The target is a DUF2642 domain-containing protein from Bacillaceae, possibly a single domain of it: MSLESRPINEIRYEVVTEAFTEAIGSRALIMIAEFPFLVIGQIEKVVGDFVFICVETTHISELEGRVMRIHLDDVVVFYIENDGPRIPKINS

The starting binder is an antibody Fv: VH: EVQLVESGGGLVQPGGSLRLSCATSGFTIKYDIMSWVRQAPGKGLVWIGEVGVNPNTKNYTPSLKDQFTISRDNAKNTLYLQMNSLRAEDTAVYYCTRKSDGDDEDSIPALQYWGQGTLVTVSS VL: DIQMTQSPSSLSASVGDRVTITCRASQDFSNNLNWYQQKPGKAPKLLIYYTDRLQSGVPSRFSGSGSGTDFTFTISSLQPEDIATYYCQQKGFSTYTFGQGTKLEIK

Predicted complex (target, then binder):
């Protein structure tokens, strides 16, 4: 099978995976459709279909300081902090 | 096997600058956050900072931010520490470090891998 | 910034003793607290992460506990090879802060 017939979903997945992989070490805001909805933290690594976030802020306070694994397909919105606006500290 | 080897330490006068290198082998650093830690003689450990996979992603201990610059060259598997405006209190052994990676099936935000260190002495 | 204070600064104990070292954070941040062992002339070695998780290959006589601002490192039965300086370390959001160290000697 030639590469030109690759499914469009596979190409989009690679772009999202690359975005998080290149941002390892950066602080990110990630929103998922399911509870706890919001995760802010440092991107630790990307392995397989998962991004690993060392949690700063989330709706489950017991997870703060822990590493969450978030399936890349579950990410609805994300913002990676770099040279642009800073993600504010949100007290929960 | 992961190996980290620091080099470039030595004697430097106050106000001077020095660049340390950390050669890595046994794995590609391309996907790793890399860090520097120092230890003054007879004193404790002080984390200096880290650089992410993107070379522009850098985090520092705030009091050291203006004095040190961490950079990386992934093609050479090498981490750097640029030190400026050095003072006597910057005399220390400097370690490069790497956090745990995916080999453990977990992300461990802790400094698992360390070099042997390189000594920097700032004295007139 | 979080400051970490270890107690005691040094201690002596006999082989077989239970040894306890404490680490206090200047503010309640998280349980993302690590413990390292450093033998003279060597780089530090990670022993415990996330307060109470043992790093692979570390003997089970080492343990950790705590929460909030107060954390404890324990050696259940001191061995001669445990002579070292021990450091706690808090992982912040994008930073790391070490305690000042505890020097452990054998009587």
């Amino acid at each position: 099978m030639s590469l030109e017939s690759r499914p469009i979903n596979e190409i989009r997945y690679e772009v999202v995976t690359e975005a998080f992989t290149e941002a390892i070490g950066s602080r990110a805001l990630i929103m998922i459709a399911e509870f706890p909805f919001l995760v802010i933290g440092q991107i630790e690594k990307v392995v397989g279909d998962f991004v690993f976030i060392c949690v700063e802020t989330t709706h489950i306070s017991e997870l703060e300081g822990r590493v969450m694994r978030i399936h890349l397909d579950d990410v609805v919105v994300f913002y990676i902090e770099n040279d642009g606006p800073r993600i504010p500290k949100i007290n929960s | 096997e992961v190996q980290l080897v620091e080099s470039g330490g030595g004697l430097v006068q106050p106000g001077g600058s020095l660049r340390l290198s950390c050669a890595t082998s046994g794995f590609t650093i391309k996907y790793d956050i890399m860090s520097w830690v120092r230890q003054a003689p007879g004193k404790g450990l002080v984390w200096i900072g880290e650089v992410g996979v993107n070379p522009n992603t850098k985090n520092y201990t705030p009091s050291l931010k203006d004095q040190f610059t961490i950079s990386r060259d992934n093609a050479k598997n090498t981490l750097y520490l640029q030190m400026n405006s050095l003072r006597a209190e910057d005399t220390a052994v400097y370690y490069c470090t790497r956090k745990s990676d995916g080999d453990d099936e977990d992300s461990i935000p802790a400094l698992q891998y360390w070099g042997q260190g390189t000594l920097v002495t700032v004295s007139s | 910034d979080i400051q970490m204070t270890q107690s005691p600064s040094s201690l002596s104990a006999s082989v077989g003793d239970r040894v306890t070292i404490t680490c206090r954070a200047s503010q309640d941040f998280s349980n993302n607290l690590n413990w390292y062992q450093q033998k003279p002339g060597k780089a530090p070695k990670l022993l415990i992460y996330y307060t109470d998780r043992l790093q692979s290959g570390v003997p089970s006589r080492f343990s950790g506990s705590g929460s909030g601002t107060d954390f404890t490192f324990t050696i259940s039965s001191l061995q001669p090879e445990d002579i070292a300086t021990y450091y706690c370390q808090q992982k912040g959001f994008s930073t790391y802060t070490f305690g000042q160290g505890t020097k452990l000697e054998i009587k």

Numbering runs sequentially along each chain. H: and L: mark the antibody's heavy and light chains, and unprefixed residues belong to the target. All structures and binding outcomes here are computed, not measured.

The site consists mostly of strands, with helix and loop at its edges. Initially, CDR-H1 and CDR-H2 cover the stretch from Thr21 to Ser26. CDR-H3 lies across Glu44, Lys45, Phe52, Cys54 and Val67, while the light chain meets Glu56, Gly65 and Arg66. Both chains hydrogen-bond to Gln42. Each step is compared with the baseline, the best design so far.

The first step puts phenylalanine in place of H:Ile33 and histidine in place of L:Ser30, and predicted binding is far weaker. H:Ile33, in CDR-H1, rests on Ile24 and Gly25, while L:Ser30, in CDR-L1, grazes Glu64 and Gly65. The variant cannot be placed reliably. An aromatic ring may crowd the Ile24 patch, but the mutations are not separated here.

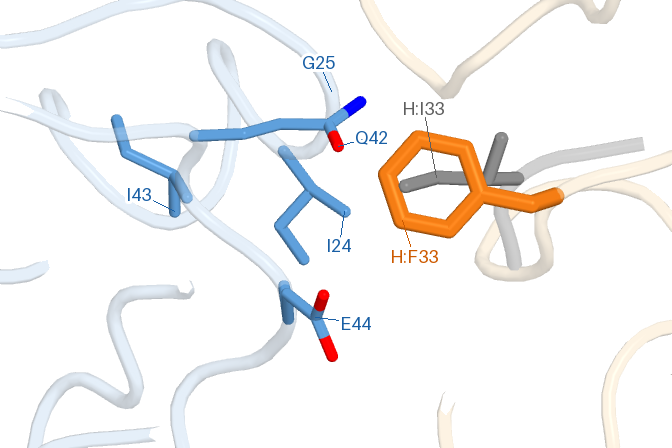
Phenylalanine in place of H:Ile33 near Ile24 and Gly25, with the old side chain gray, the new one orange and target residues blue. Throughout, dashed lines are the polar contacts of just the one model drawn; the discussion ignores those that don't recur across predictions.

With arginine in place of H:Lys99, in CDR-H3, predicted binding is about the same. Arginine keeps the salt bridge to Glu44 and adds a hydrogen bond to Gln42, but no longer packs against Glu44. Either positive side chain seems to serve, and lysine stays.

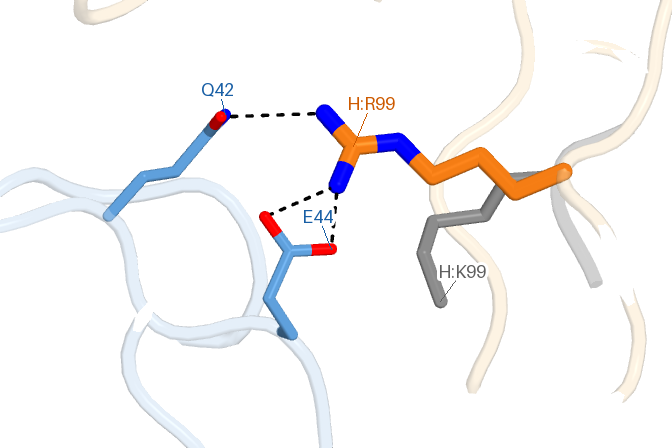
Arginine in place of H:Lys99, with Gln42 and Glu44.

Next come alanine in place of H:Gly52 and histidine in place of L:Ser30, and the pair is predicted to bind more tightly. In CDR-H2, alanine's methyl settles onto Gly25, which glycine only brushed. Histidine reaches Glu62, Glu64 and Arg66 and hydrogen-bonds to the Glu64 backbone. Either could contribute, and both enter the baseline. Histidine's presence here also makes phenylalanine the likelier cause of the first result.

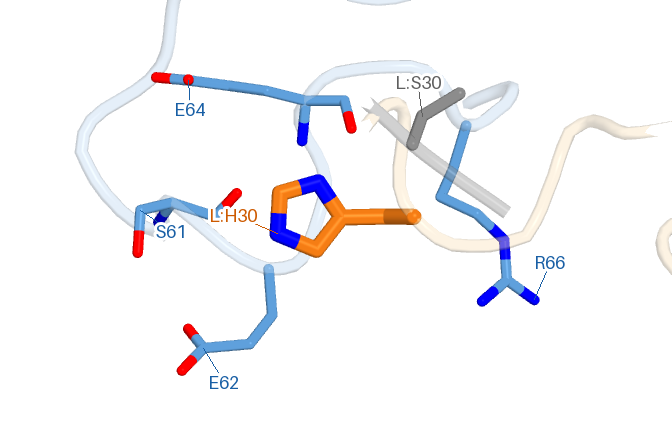
Histidine in place of L:Ser30 near Glu62, Glu64 and Arg66, with the old binder overlaid on the new pose.

Asparagine in place of L:His30 leaves predicted binding essentially unchanged. It hydrogen-bonds to the backbone of Glu62 and Glu64 and still leans on Arg66. A polar group that reaches the backbone may be enough here, ring or no ring. The baseline keeps histidine.

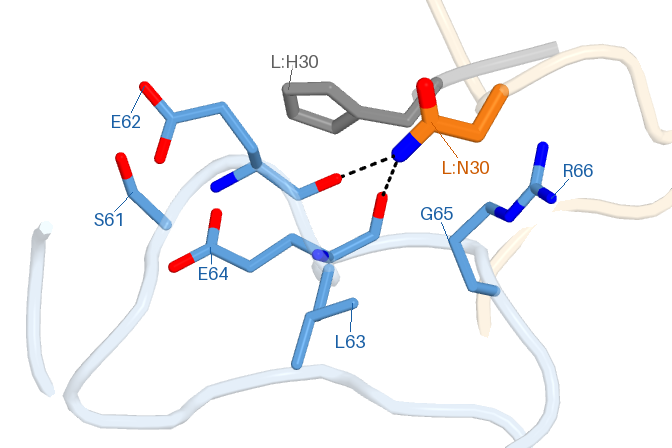
Asparagine in place of L:His30, with Glu62, Glu64 and Arg66.

With valine in place of H:Thr57, in CDR-H2, the antibody is predicted to bind more tightly. Threonine touched Ser26 and hydrogen-bonded to Asn82, whereas valine simply packs against Asn82. Neighbouring H:Asn56 also loses its bond to Asp83, so the contacts do not readily explain the gain. Perhaps a methyl is cheaper to bury here than a hydroxyl. Valine is carried forward.

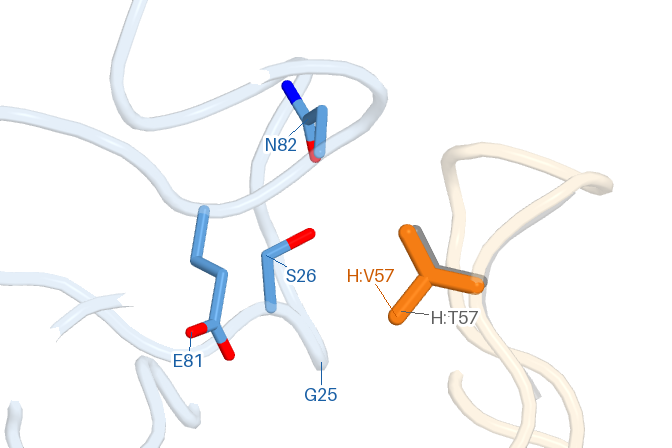
Valine in place of H:Thr57, with Ser26 and Asn82.

Glycine in place of L:Phe93, in CDR-L3, makes little difference to predicted binding. The ring's contact with Glu56 disappears, while L:Lys91 gains a salt bridge to Glu44 and touches Cys54, possibly compensating. Phenylalanine remains, though it looks dispensable.

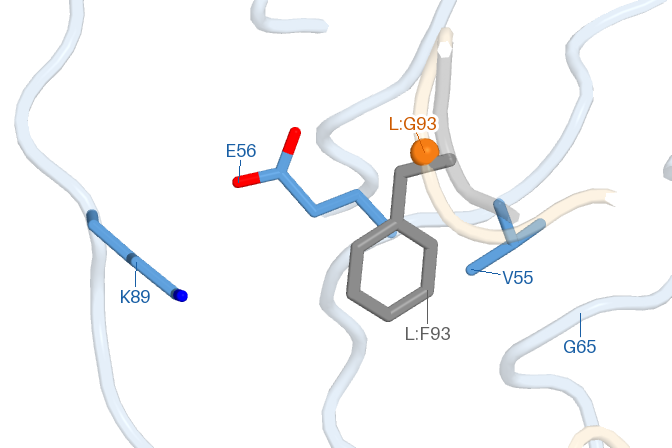
Glycine in place of L:Phe93, with Val55 and Glu56.

Arginine in place of H:Pro109, together with asparagine in place of L:Ser94, is predicted to bind about as well as the baseline. Arginine keeps proline's contact with Val67 and adds Cys54, while asparagine loses serine's faint touch on Gln42. CDR-H3 trades backbone hydrogen bonds to Lys45 for H:Glu105 contacts with Phe52, Val67 and Arg69. The exchange appears even, and neither mutation is kept.

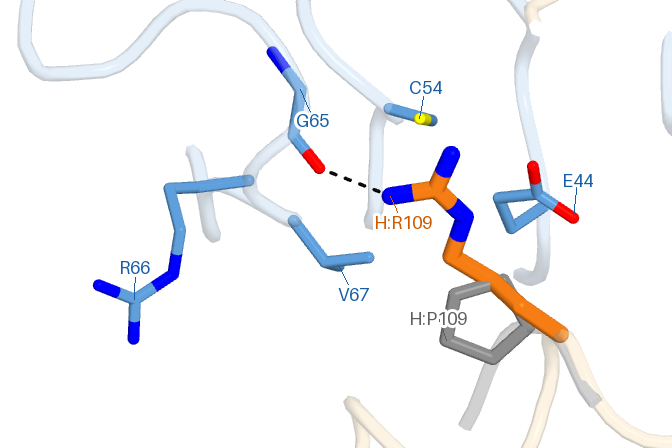
Arginine in place of H:Pro109, with Cys54 and Val67.

The next step combines arginine in place of H:Lys99, alanine in place of H:Ile108 and leucine in place of L:Ser94, and is predicted to bind more tightly. Arginine engages both Gln42 and Glu44. Alanine sits against Glu44, where isoleucine had no stable contact, and leucine's longer side chain covers Gln42. CDR-H3 makes the same trade as in the previous step. Since that trade and H:Arg99 have each appeared without benefit, the gain probably involves the alanine, the leucine or the combination. All three mutations join the baseline.

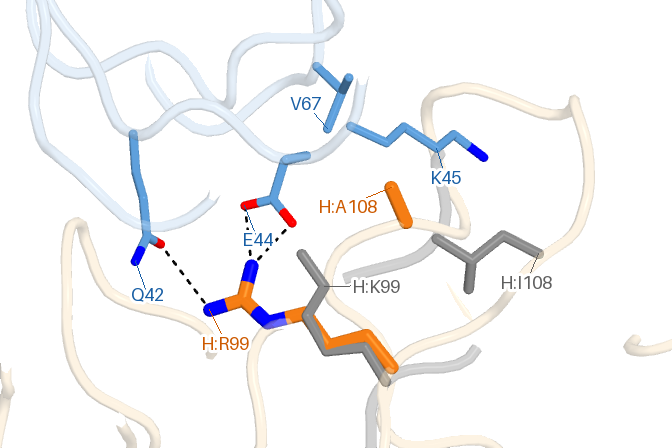
Arginine in place of H:Lys99 and alanine in place of H:Ile108, with Gln42, Glu44 and Lys45.

Valine in place of H:Tyr31 plus glutamine in place of H:Glu50 is predicted to bind more weakly. The short valine loses tyrosine's contact with Thr21. Glutamine, in CDR-H2, gives up glutamate's hydrogen bond to Gln42, and H:Arg99 lets go of Gln42 too. Either mutation could be responsible, and both are dropped.

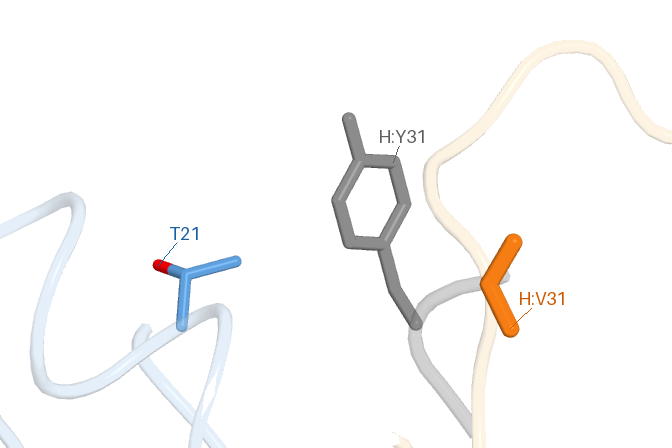
Valine in place of H:Tyr31, with Thr21.

With valine in place of H:Ile33, valine in place of H:Glu50 and lysine in place of H:Pro109, the design is predicted to bind far more weakly. H:Val33 retains Ile24 but loses Gly25. H:Val50 cannot hydrogen-bond to Gln42, and the H:Arg99 bond goes again. Lysine leaves Val67 for Cys54 and the Gly65 backbone. These effects cannot be separated, and the baseline stands.

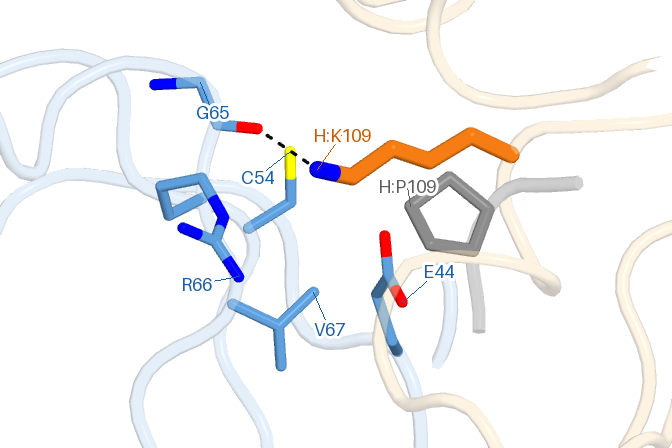
Lysine in place of H:Pro109, with Cys54, Gly65 and Val67.

Isoleucine in place of H:Ala52 and threonine in place of H:Val53 give much weaker predicted binding. H:Val53 packed on Glu22 and Ile24 and paired its backbone with Ile24's. Now the antibody shifts: threonine bonds to the Glu44 backbone, isoleucine meets Ile24 instead of Gly25, and CDR-H1 loses its hold on Thr21, Ile24 and Gly25. Extra bulk at H:52 or polarity at H:53 may spoil a close fit. Neither is kept.

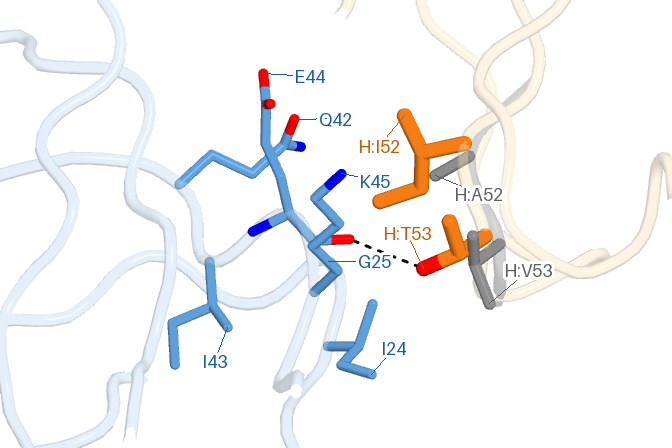
Isoleucine in place of H:Ala52 and threonine in place of H:Val53 near Ile24, Gly25 and Glu44, with the old binder overlaid on the new pose.

Leucine in place of H:Ile33 is predicted to bind more weakly. It keeps Gly25 but misses Ile24, and the H:Tyr31 contact with Thr21 and the H:Arg99 bond to Gln42 also disappear. These isomers branch at different carbons, so shape seems to matter beyond hydrophobicity. Isoleucine stays.

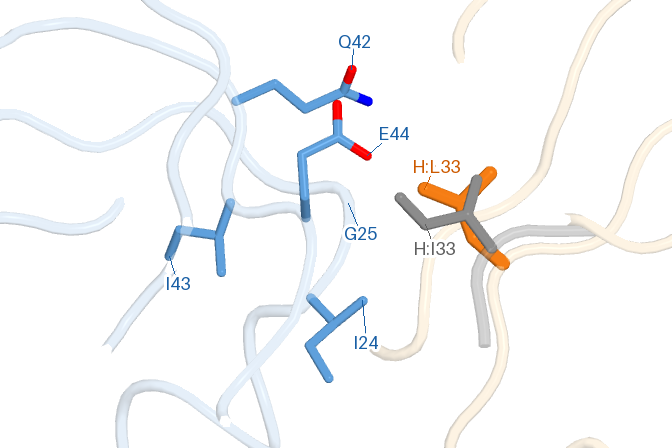
Leucine in place of H:Ile33, with Ile24, Gly25 and Gln42.

Predicted binding falls sharply with asparagine in place of H:Asp103 and phenylalanine in place of L:Asn32. The antibody adopts a different pose, in which H:Asn103 bonds to Arg69, although aspartate had no lasting contact. Phenylalanine lies on Cys54 and Glu56, and its ring cannot reproduce L:Asn32's hydrogen bond to the Gly65 backbone. That lost bond is a plausible cause, though untested alone. The baseline is unchanged.

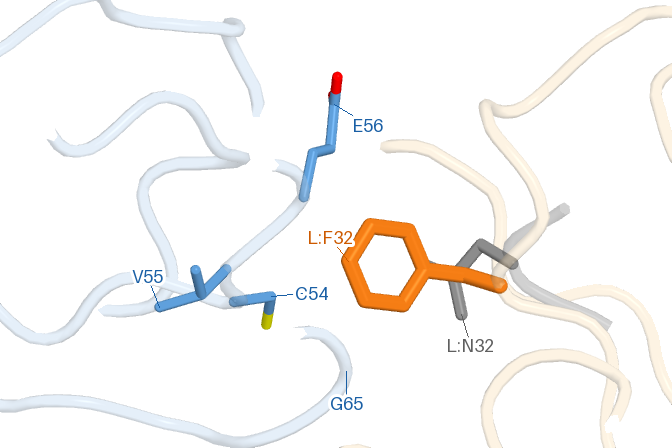
Phenylalanine in place of L:Asn32 near Cys54, Glu56 and Gly65, with the old binder overlaid on the new pose.

Glycine in place of both H:Ala52 and L:Phe93 is predicted to bind more weakly. Packing on Gly25 and Glu56 at these positions is lost, and other CDR-H2 residues slip off Glu22 and Asn82. Because L:Gly93 was neutral on an earlier baseline, the missing alanine methyl is the likelier cause. Both mutations are discarded.

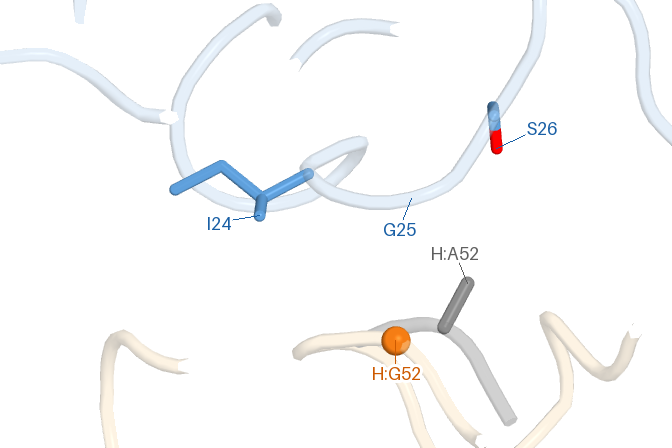
Glycine in place of H:Ala52, with Ile24, Gly25 and Ser26.

Alanine in place of H:Glu50, isoleucine in place of H:Asn59 and tyrosine in place of L:Phe93 are together predicted to bind far more weakly. The original residues bond to Gln42, skim Gly25 and Gln42, and rest on Glu56, respectively. No dependable pose emerges, so new contacts cannot be read. Losing H:Glu50 is again a suspect, and none is kept.

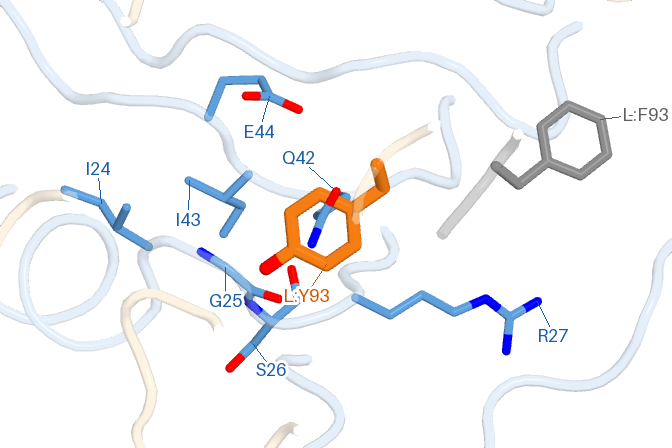
Tyrosine in place of L:Phe93 near Arg27 and Gln42, with the variant overlaid on the earlier design's pose.

The best design carries H:Ala52, H:Val57, H:Arg99, H:Ala108, L:His30 and L:Leu94. It has a confidently modelled interface and is predicted to bind far more tightly than the start: VH: EVQLVESGGGLVQPGGSLRLSCATSGFTIKYDIMSWVRQAPGKGLVWIGEVAVNPNVKNYTPSLKDQFTISRDNAKNTLYLQMNSLRAEDTAVYYCTRRSDGDDEDSAPALQYWGQGTLVTVSS VL: DIQMTQSPSSLSASVGDRVTITCRASQDFHNNLNWYQQKPGKAPKLLIYYTDRLQSGVPSRFSGSGSGTDFTFTISSLQPEDIATYYCQQKGFLTYTFGQGTKLEIK

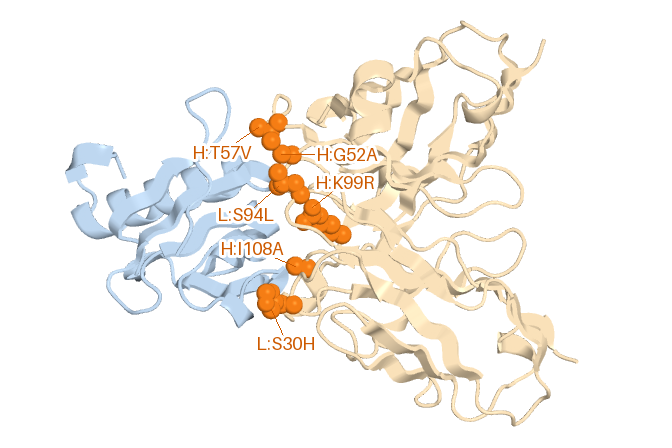
The final complex, with the target pale blue, the binder pale orange and the mutated side chains as orange spheres.

The predictions favor a close nonpolar fit over Ile24 and Gly25, with isoleucine at H:33, a small alanine at H:52 and valine at H:53. They also prefer valine to threonine at H:57, beside Asn82. Around Gln42 and Glu44 they favor H:Glu50 as a hydrogen-bond partner and a positive side chain at H:99, with H:Ala108 and L:Leu94 packed nearby. The backbone of Glu64 and Gly65 appears to suit polar residues, namely histidine or asparagine at L:30 and asparagine at L:32. In the final model, H:Glu105 and H:Asp106 supply negative charges for Arg69 and Arg66, though neither was varied.

The clearest mutation to avoid is leucine at H:33. Replacing H:Tyr31 or H:Glu50, adding bulk at H:52 or polarity at H:53, and placing an aromatic ring at H:33 or L:32 are also disfavored, with less certainty because each was tried only alongside other mutations.